# Nanobody substitutions at the surface of MerD

The target is MerD, a helix-turn-helix transcriptional regulator from a Gammaproteobacteria bacterium, and the sequence used may be just one domain of it. The site is largely helical, with adjoining loops, and mixes hydrophobic, polar and charged side chains.

Target sequence: MKAYTISRLARDAGVSVHIVRDYELRGLFRPCKCTTNGYRIYDKPCLQRLRFILAGKEAGLSLGELECLCKAMDDSDTEHFQRSVTRIRELLAQKIGLQRKFGRQLSALLPHVSRA

Starting nanobody: QVQLVESGGGLVQAGGSLRLACIASGRDTDFRSMAWFRQAPGKEREFVAAILRLDDSTYYGESVKGRFTISRDNAKNTVYLQMNRLKPEDTAVYFCAAPRRYPLFVSEPEWYSFWGQGTQVTVSS

Predicted starting complex, target first:
Amino acid sequence: MKAYTISRLARDAGVSVHIVRDYELRGLFRPCKCTTNGYRIYDKPCLQRLRFILAGKEAGLSLGELECLCKAMDDSDTEHFQRSVTRIRELLAQKIGLQRKFGRQLSALLPHVSRA
Amino acid sequence: QVQLVESGGGLVQAGGSLRLACIASGRDTDFRSMAWFRQAPGKEREFVAAILRLDDSTYYGESVKGRFTISRDNAKNTVYLQMNRLKPEDTAVYFCAAPRRYPLFVSEPEWYSFWGQGTQVTVSS
Repeated sequence: MKAYTISRLARDAGVSVHIVRDYELRGLFRPCKCTTNGYRIYDKPCLQRLRFILAGKEAGLSLGELECLCKAMDDSDTEHFQRSVTRIRELLAQKIGLQRKFGRQLSALLPHVSRA
Repeated sequence: QVQLVESGGGLVQAGGSLRLACIASGRDTDFRSMAWFRQAPGKEREFVAAILRLDDSTYYGESVKGRFTISRDNAKNTVYLQMNRLKPEDTAVYFCAAPRRYPLFVSEPEWYSFWGQGTQVTVSS
């Protein structure tokens, strides 16, 4: 098993150590193991989950929305997990709809390669 | 404590079929997400198939797609691997595996925390 320090995890994910600590405190992900001295050890799944969370943020989801999804993902209640995924998909669909609407408004500003 | 026990392995002629079973037991018994891996002598462990708890979606390694089917019986807490049109290259020890958390990358063994002892499948030409 390849082990990551928090510094390597942050570097490989392209974020600061502060971001890693903040996301961990929020419960978005956890180290794979803590030593008795309190050192945190991360593995490849930790990096992959951190990248998943960052992709959600880049897609326009809030940290609160991602916290809810991550809690549902970690919970044994599959129906709650399914509802959380459905809610996130609905939020993303709404954002796509708004982006498309604004894109049409921008197209209407362009002089006149199209005529109605 | 979580235990996974495979069964159904054996010797079969090329073109034949086998059905493997993996029975899960223990305190942490929500094994709705489970996978099969295999390891041939001298080779690294290869992803075979997975079934995930979110929507019972199934995933297959390229070498077995179309020939193998993973399925689940929740009442028996058992996952099955139906292996059809077996080839000598399918000869391996087959392991079932379960993740501690929902696996974002289904084919990567690092996502699986619990492993069975394995069952031998041998396909003769």

Each chain is numbered sequentially, not by an antibody scheme. Every structure here, and every gain or loss, is a computational estimate rather than a measurement. Each round modifies the current lead, the best design so far, and is compared with it.

## Round 1: L104Y

What happens when Leu104 in CDR3 becomes tyrosine?

Prediction: L104Y is strongly disfavored by the calculation. The leucine rests against target Arg49, Phe52 and Met73, whereas the variant cannot be placed reliably. This mostly nonpolar patch may not accommodate a longer ring with a polar tip. The starting design remains the current lead.

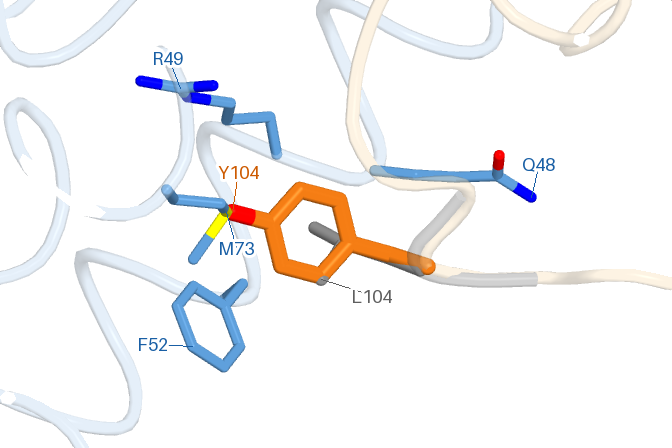
L104Y is overlaid on the earlier pose near target Gln48, Arg49, Phe52 and Met73, with the old side chain gray, the new one orange and target residues blue. Throughout, dashed lines are the polar contacts of just the one model drawn; the text counts only contacts that most of the models share.

## Round 2: S113D

How does aspartate fare in place of Ser113 in CDR3?

Prediction: S113D is predicted to be beneficial and is carried forward. Neither side chain contacts the target consistently, but binder Arg101 gains a salt bridge to target Asp43. The benefit therefore seems indirect, perhaps because the added negative charge influences how CDR3 sits.

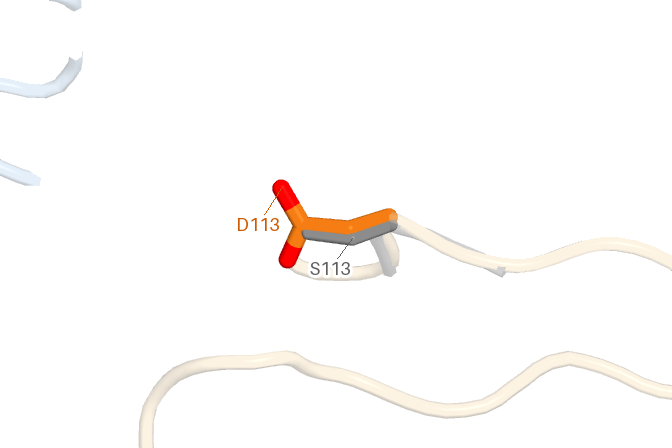
S113D is shown with no target residue near enough to be drawn.

## Round 3: D55H/F105G

What follows when Asp55 in CDR2 becomes histidine and Phe105 in CDR3 becomes glycine?

Prediction: The calculation favors D55H/F105G, and both substitutions join S113D in the current lead. His55 packs against target Gln82, which the aspartate only grazed. Gly105 gives up most of the phenylalanine's contact with target Gln48, while binder Trp111 now packs there. The histidine ring may offer a broader surface, and glycine may make room for the tryptophan, but neither can be credited separately.

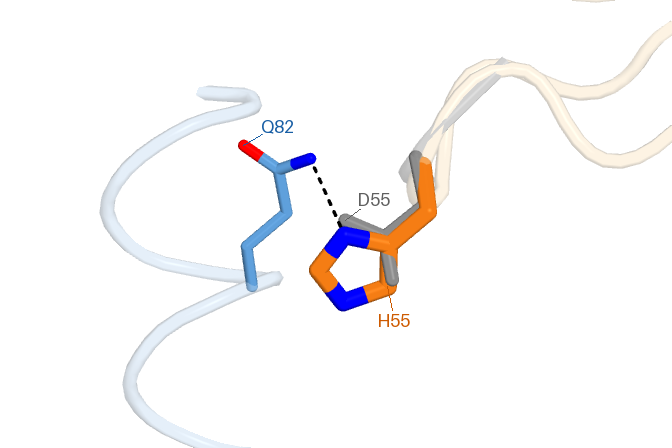
D55H is shown beside target Gln82.

## Round 4: D30S/E108L

What is the effect of serine for Asp30 in CDR1 together with leucine for Glu108 in CDR3?

Prediction: D30S/E108L is predicted to be highly deleterious and is dropped. No dependable binding arrangement emerges. Asp30 only brushed target Ser76 and Thr78, while Glu108 formed a salt bridge with target Lys44 and a hydrogen bond with target Gln48. Leucine can make neither bond, though either substitution could account for the decline.

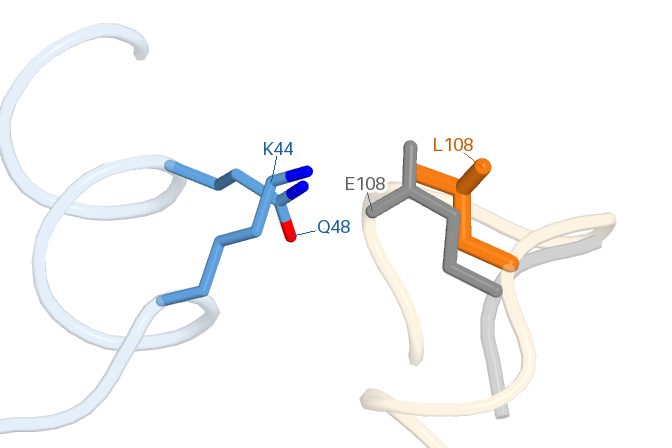
E108L is shown with target Lys44 and Gln48.

## Round 5: Y102G/E110D

How does CDR3 respond to glycine for Tyr102 and aspartate for Glu110?

Prediction: Y102G/E110D is heavily disfavored, so the current lead stands. Tyr102 lay against target Met73 and Phe81, and Glu110 against target Pro45, but the variant's placement is uncertain. Removing the ring and shortening the acid could cost packing in both places, and their effects cannot be separated.

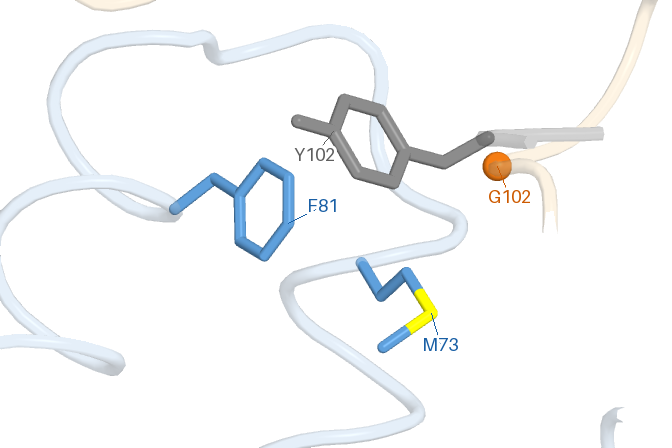
Y102G is superimposed on the earlier pose beside target Met73 and Phe81.

## Round 6: R53N/L54H

What if Arg53 and Leu54 in CDR2 become asparagine and histidine?

Prediction: R53N/L54H is computed to be strongly deleterious and is not kept. Arg53 hydrogen-bonded to target Thr78 and the backbone of target Met73 and Asp75, and leaned on target Phe81. The shorter asparagine retains only the Thr78 bond.

Leu54 covered target Phe81, Gln82 and Val85. Histidine keeps only Phe81, adding a bond to the target's Asp75 backbone. Binder Glu108 also loses its salt bridge. Reduced reach and reduced nonpolar packing may both contribute.

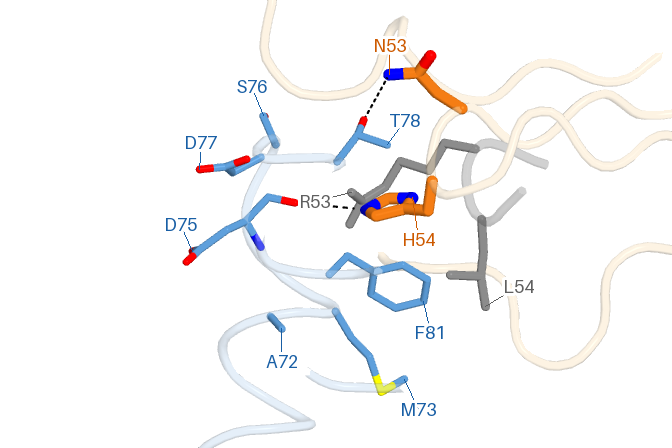
R53N/L54H is shown among target residues including Met73, Asp75, Thr78 and Phe81.

## Round 7: D30N/G105N

What comes of placing asparagine at both Asp30 in CDR1 and Gly105 in CDR3?

Prediction: D30N/G105N is disfavored by the calculation and is set aside. Both positions stay marginal, with Asn30 skimming target Ser76 and Asn105 skimming target Gln48. Binder Arg53, however, loses its hydrogen bonds to the target, while binder Arg32 bonds to the backbone of target Met73 and Asp74. This may be a poor exchange.

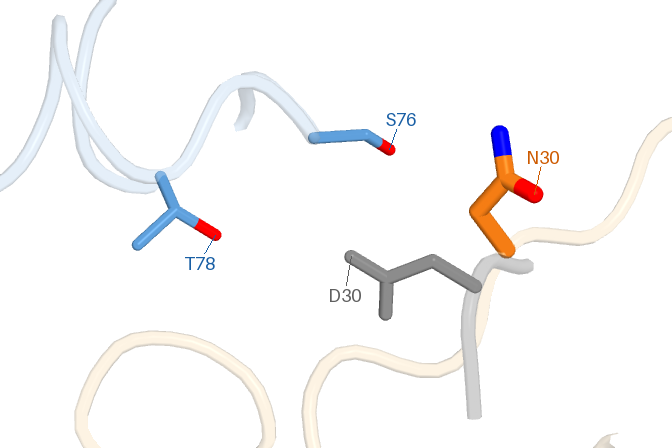
D30N is shown near target Ser76 and Thr78.

## Round 8: E108W

How does tryptophan compare with Glu108 in CDR3?

Prediction: E108W is predicted to be severely deleterious, leaving the current lead unchanged. Tryptophan lies against target Lys44 and Gln48, but without the glutamate's salt bridge and hydrogen bond. These polar partners appear to need complementary charge and hydrogen bonding more than bulk.

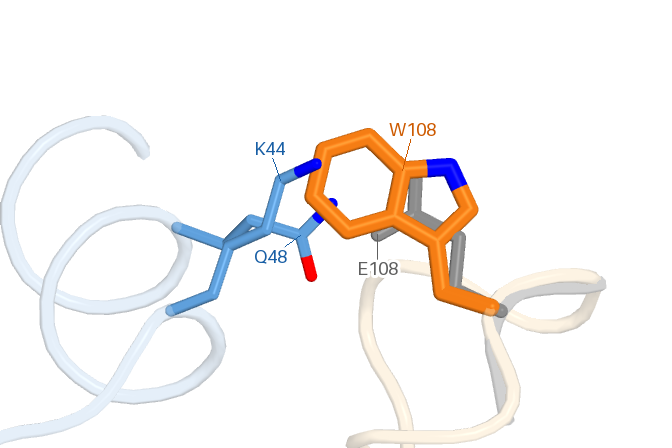
E108W is shown beside target Lys44 and Gln48.

## Round 9: D30N

What does asparagine for Asp30 in CDR1 do alone?

Prediction: The calculation strongly disfavors D30N, and it is discarded. Its own contacts explain little, as it merely loses a faint touch on target Thr78. Yet binder Arg32 replaces binder Arg53 at the backbone of target Met73 and Asp75, and Arg53 leaves target Phe81. The aspartate's charge may help organize these arginines. D30N could thus explain the decline in round 7, although the contacts do not show why that pair fares less badly.

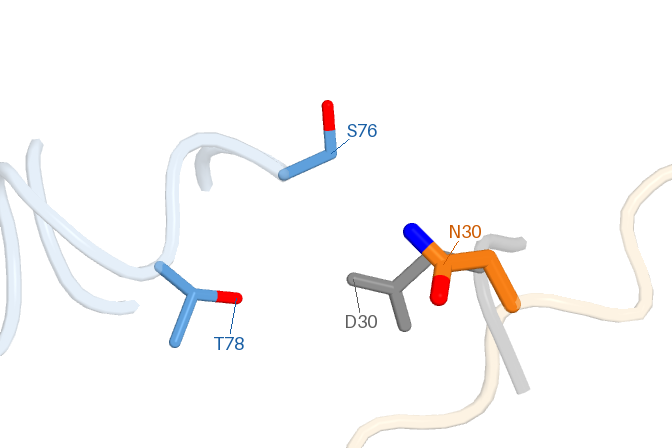
The single substitution D30N is shown with target Ser76 and Thr78.

## Round 10: E108I

What results from isoleucine in place of Glu108 in CDR3?

Prediction: E108I is disfavored by a wide margin and is not adopted. The variant has no well-defined position on MerD. Like leucine and tryptophan, isoleucine lacks the carboxylate that engaged target Lys44 and Gln48, which suggests a shared cause.

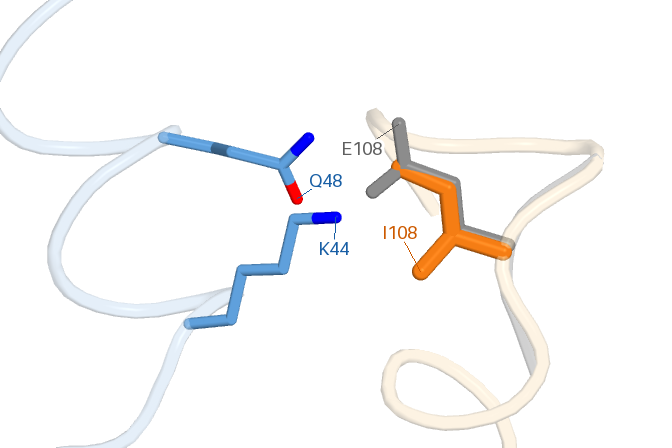
E108I is overlaid on the earlier pose by target Lys44 and Gln48.

## Round 11: E108G/W111E

What happens in CDR3 when Glu108 becomes glycine and Trp111 becomes glutamate?

Prediction: E108G/W111E is predicted to be highly deleterious, and the current lead stays. The complex cannot be modelled with confidence. Glycine removes the acid facing target Lys44, and glutamate replaces a ring that covered target Pro45 and Gln48 and hydrogen-bonded to the latter. The new acid apparently cannot compensate, though the cost of losing Trp111 is not isolated.

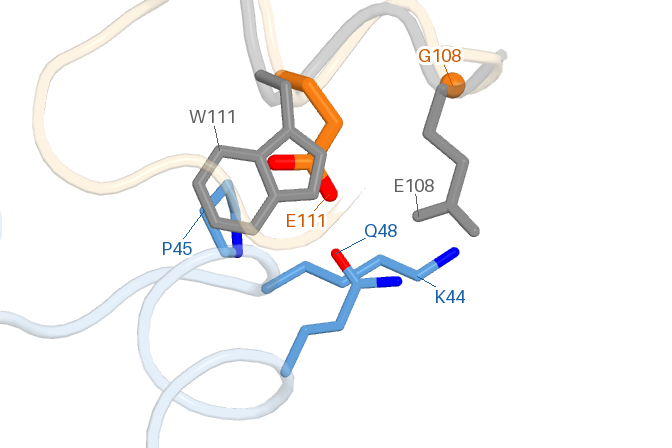
E108G/W111E is superimposed on the earlier pose with target Lys44, Pro45 and Gln48.

## Round 12: Y102F

How does phenylalanine fare in place of Tyr102 in CDR3?

Prediction: Y102F is strongly disfavored by the calculation and is dropped. The ring still meets target Met73 and Phe81. Elsewhere, binder Arg53 loses its bond to target Thr78, binder Leu54 leaves target Val85, and binder Glu108 loses its salt bridge, while binder Arg32 gains a bond to the target's Asp75 backbone. The hydroxyl may help set the overall fit, but no direct contact explains how.

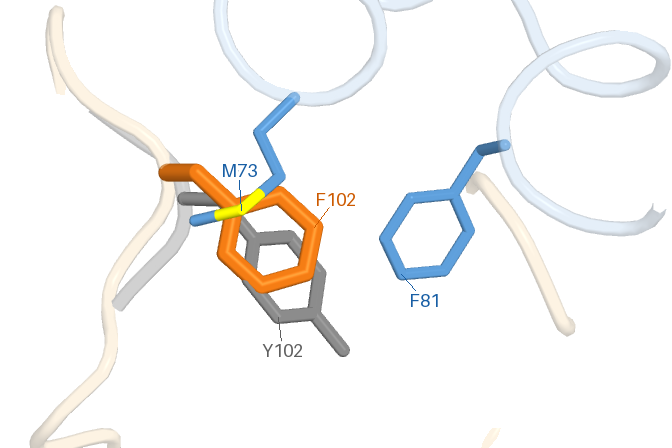
Y102F is shown against target Met73 and Phe81.

## Round 13: Y102V

What is the effect of valine at the same CDR3 position?

Prediction: Y102V is computed to be severely deleterious and is not retained. No reliable placement is found. Although hydrophobic, valine probably cannot span target Met73 and Phe81 as tyrosine does, and like phenylalanine and glycine it lacks the hydroxyl.

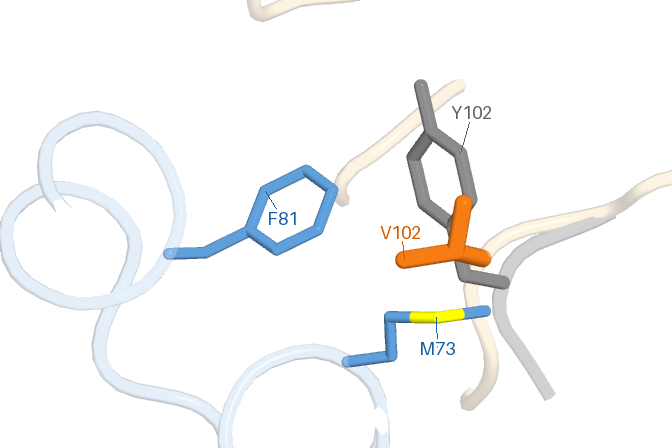
Y102V is overlaid on the earlier pose near target Met73 and Phe81.

## Round 14: D30N/R53M

What follows from asparagine for Asp30 in CDR1 plus methionine for Arg53 in CDR2?

Prediction: The calculation heavily disfavors D30N/R53M, so the current lead holds. Asn30 only grazes target Ser76, and Met53, lacking arginine's hydrogen-bond donors, makes no lasting target contact. Binder Arg32 takes over the backbone of target Met73 and Asp75, and binder Glu108 loses its salt bridge. Since D30N alone is very costly, methionine's share is unclear.

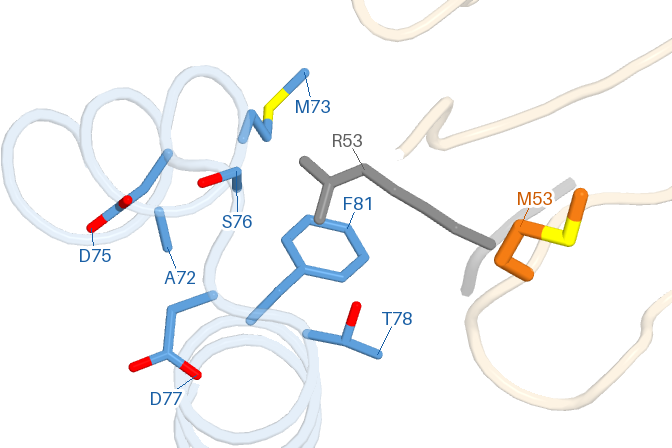
R53M is shown with target residues including Met73, Asp75, Thr78 and Phe81.

## Round 15: L54Q

How does the design respond to glutamine for Leu54 in CDR2?

Prediction: L54Q is predicted to be strongly deleterious and is rejected. Glutamine stays on target Phe81 and bonds to the target's Met73 backbone, but leaves target Gln82 and Val85. Binder Arg53 shifts from target Phe81 toward Ser76, and binder Glu108 loses its salt bridge. As with histidine, a polar side chain here may pull CDR2 toward the target backbone at the expense of packing.

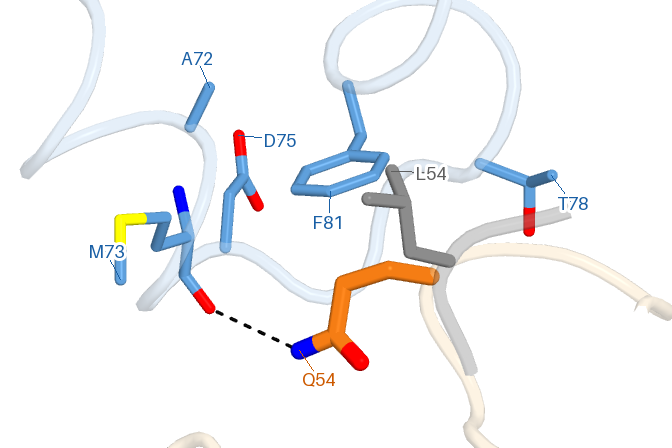
L54Q is shown with the old binder overlaid on the new pose, near target Ala72, Met73, Asp75, Thr78 and Phe81.

## What MerD wants from a binder

The best design overall is D55H/F105G/S113D, reached in round 3. The calculation favors it over the start, and its interface is predicted with moderate confidence.

Final nanobody: QVQLVESGGGLVQAGGSLRLACIASGRDTDFRSMAWFRQAPGKEREFVAAILRLHDSTYYGESVKGRFTISRDNAKNTVYLQMNRLKPEDTAVYFCAAPRRYPLGVSEPEWYDFWGQGTQVTVSS

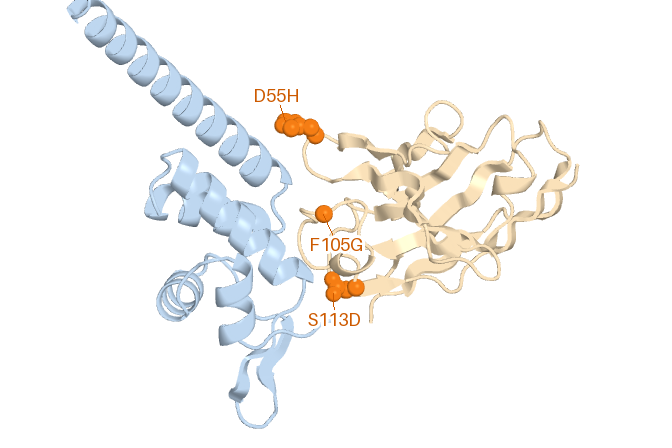
The whole final complex is shown with the target pale blue, the binder pale orange and the side chains that differ from the start as orange spheres.

Around target Met73 and Phe81, the predictions favor a binder with a long hydrogen-bond donor at Arg53, aliphatic packing from Leu54 and Leu104, and tyrosine specifically at position 102. Toward target Asp43, Lys44, Pro45 and Gln48, they favor salt bridges from binder Arg101 and Glu108, accompanied by packing from Glu110 and Trp111, neither of which is varied alone. They also favor binder His55 and Gly105 as a pair, and aspartates at positions 30 and 113 despite little or no direct contact.

The calculations argue against hydrophobic replacements for binder Glu108, polar replacements for Leu54, tyrosine at 104, trimming Tyr102 and neutralizing Asp30. Even a conservative substitution can be disfavored when contacts elsewhere shift with it.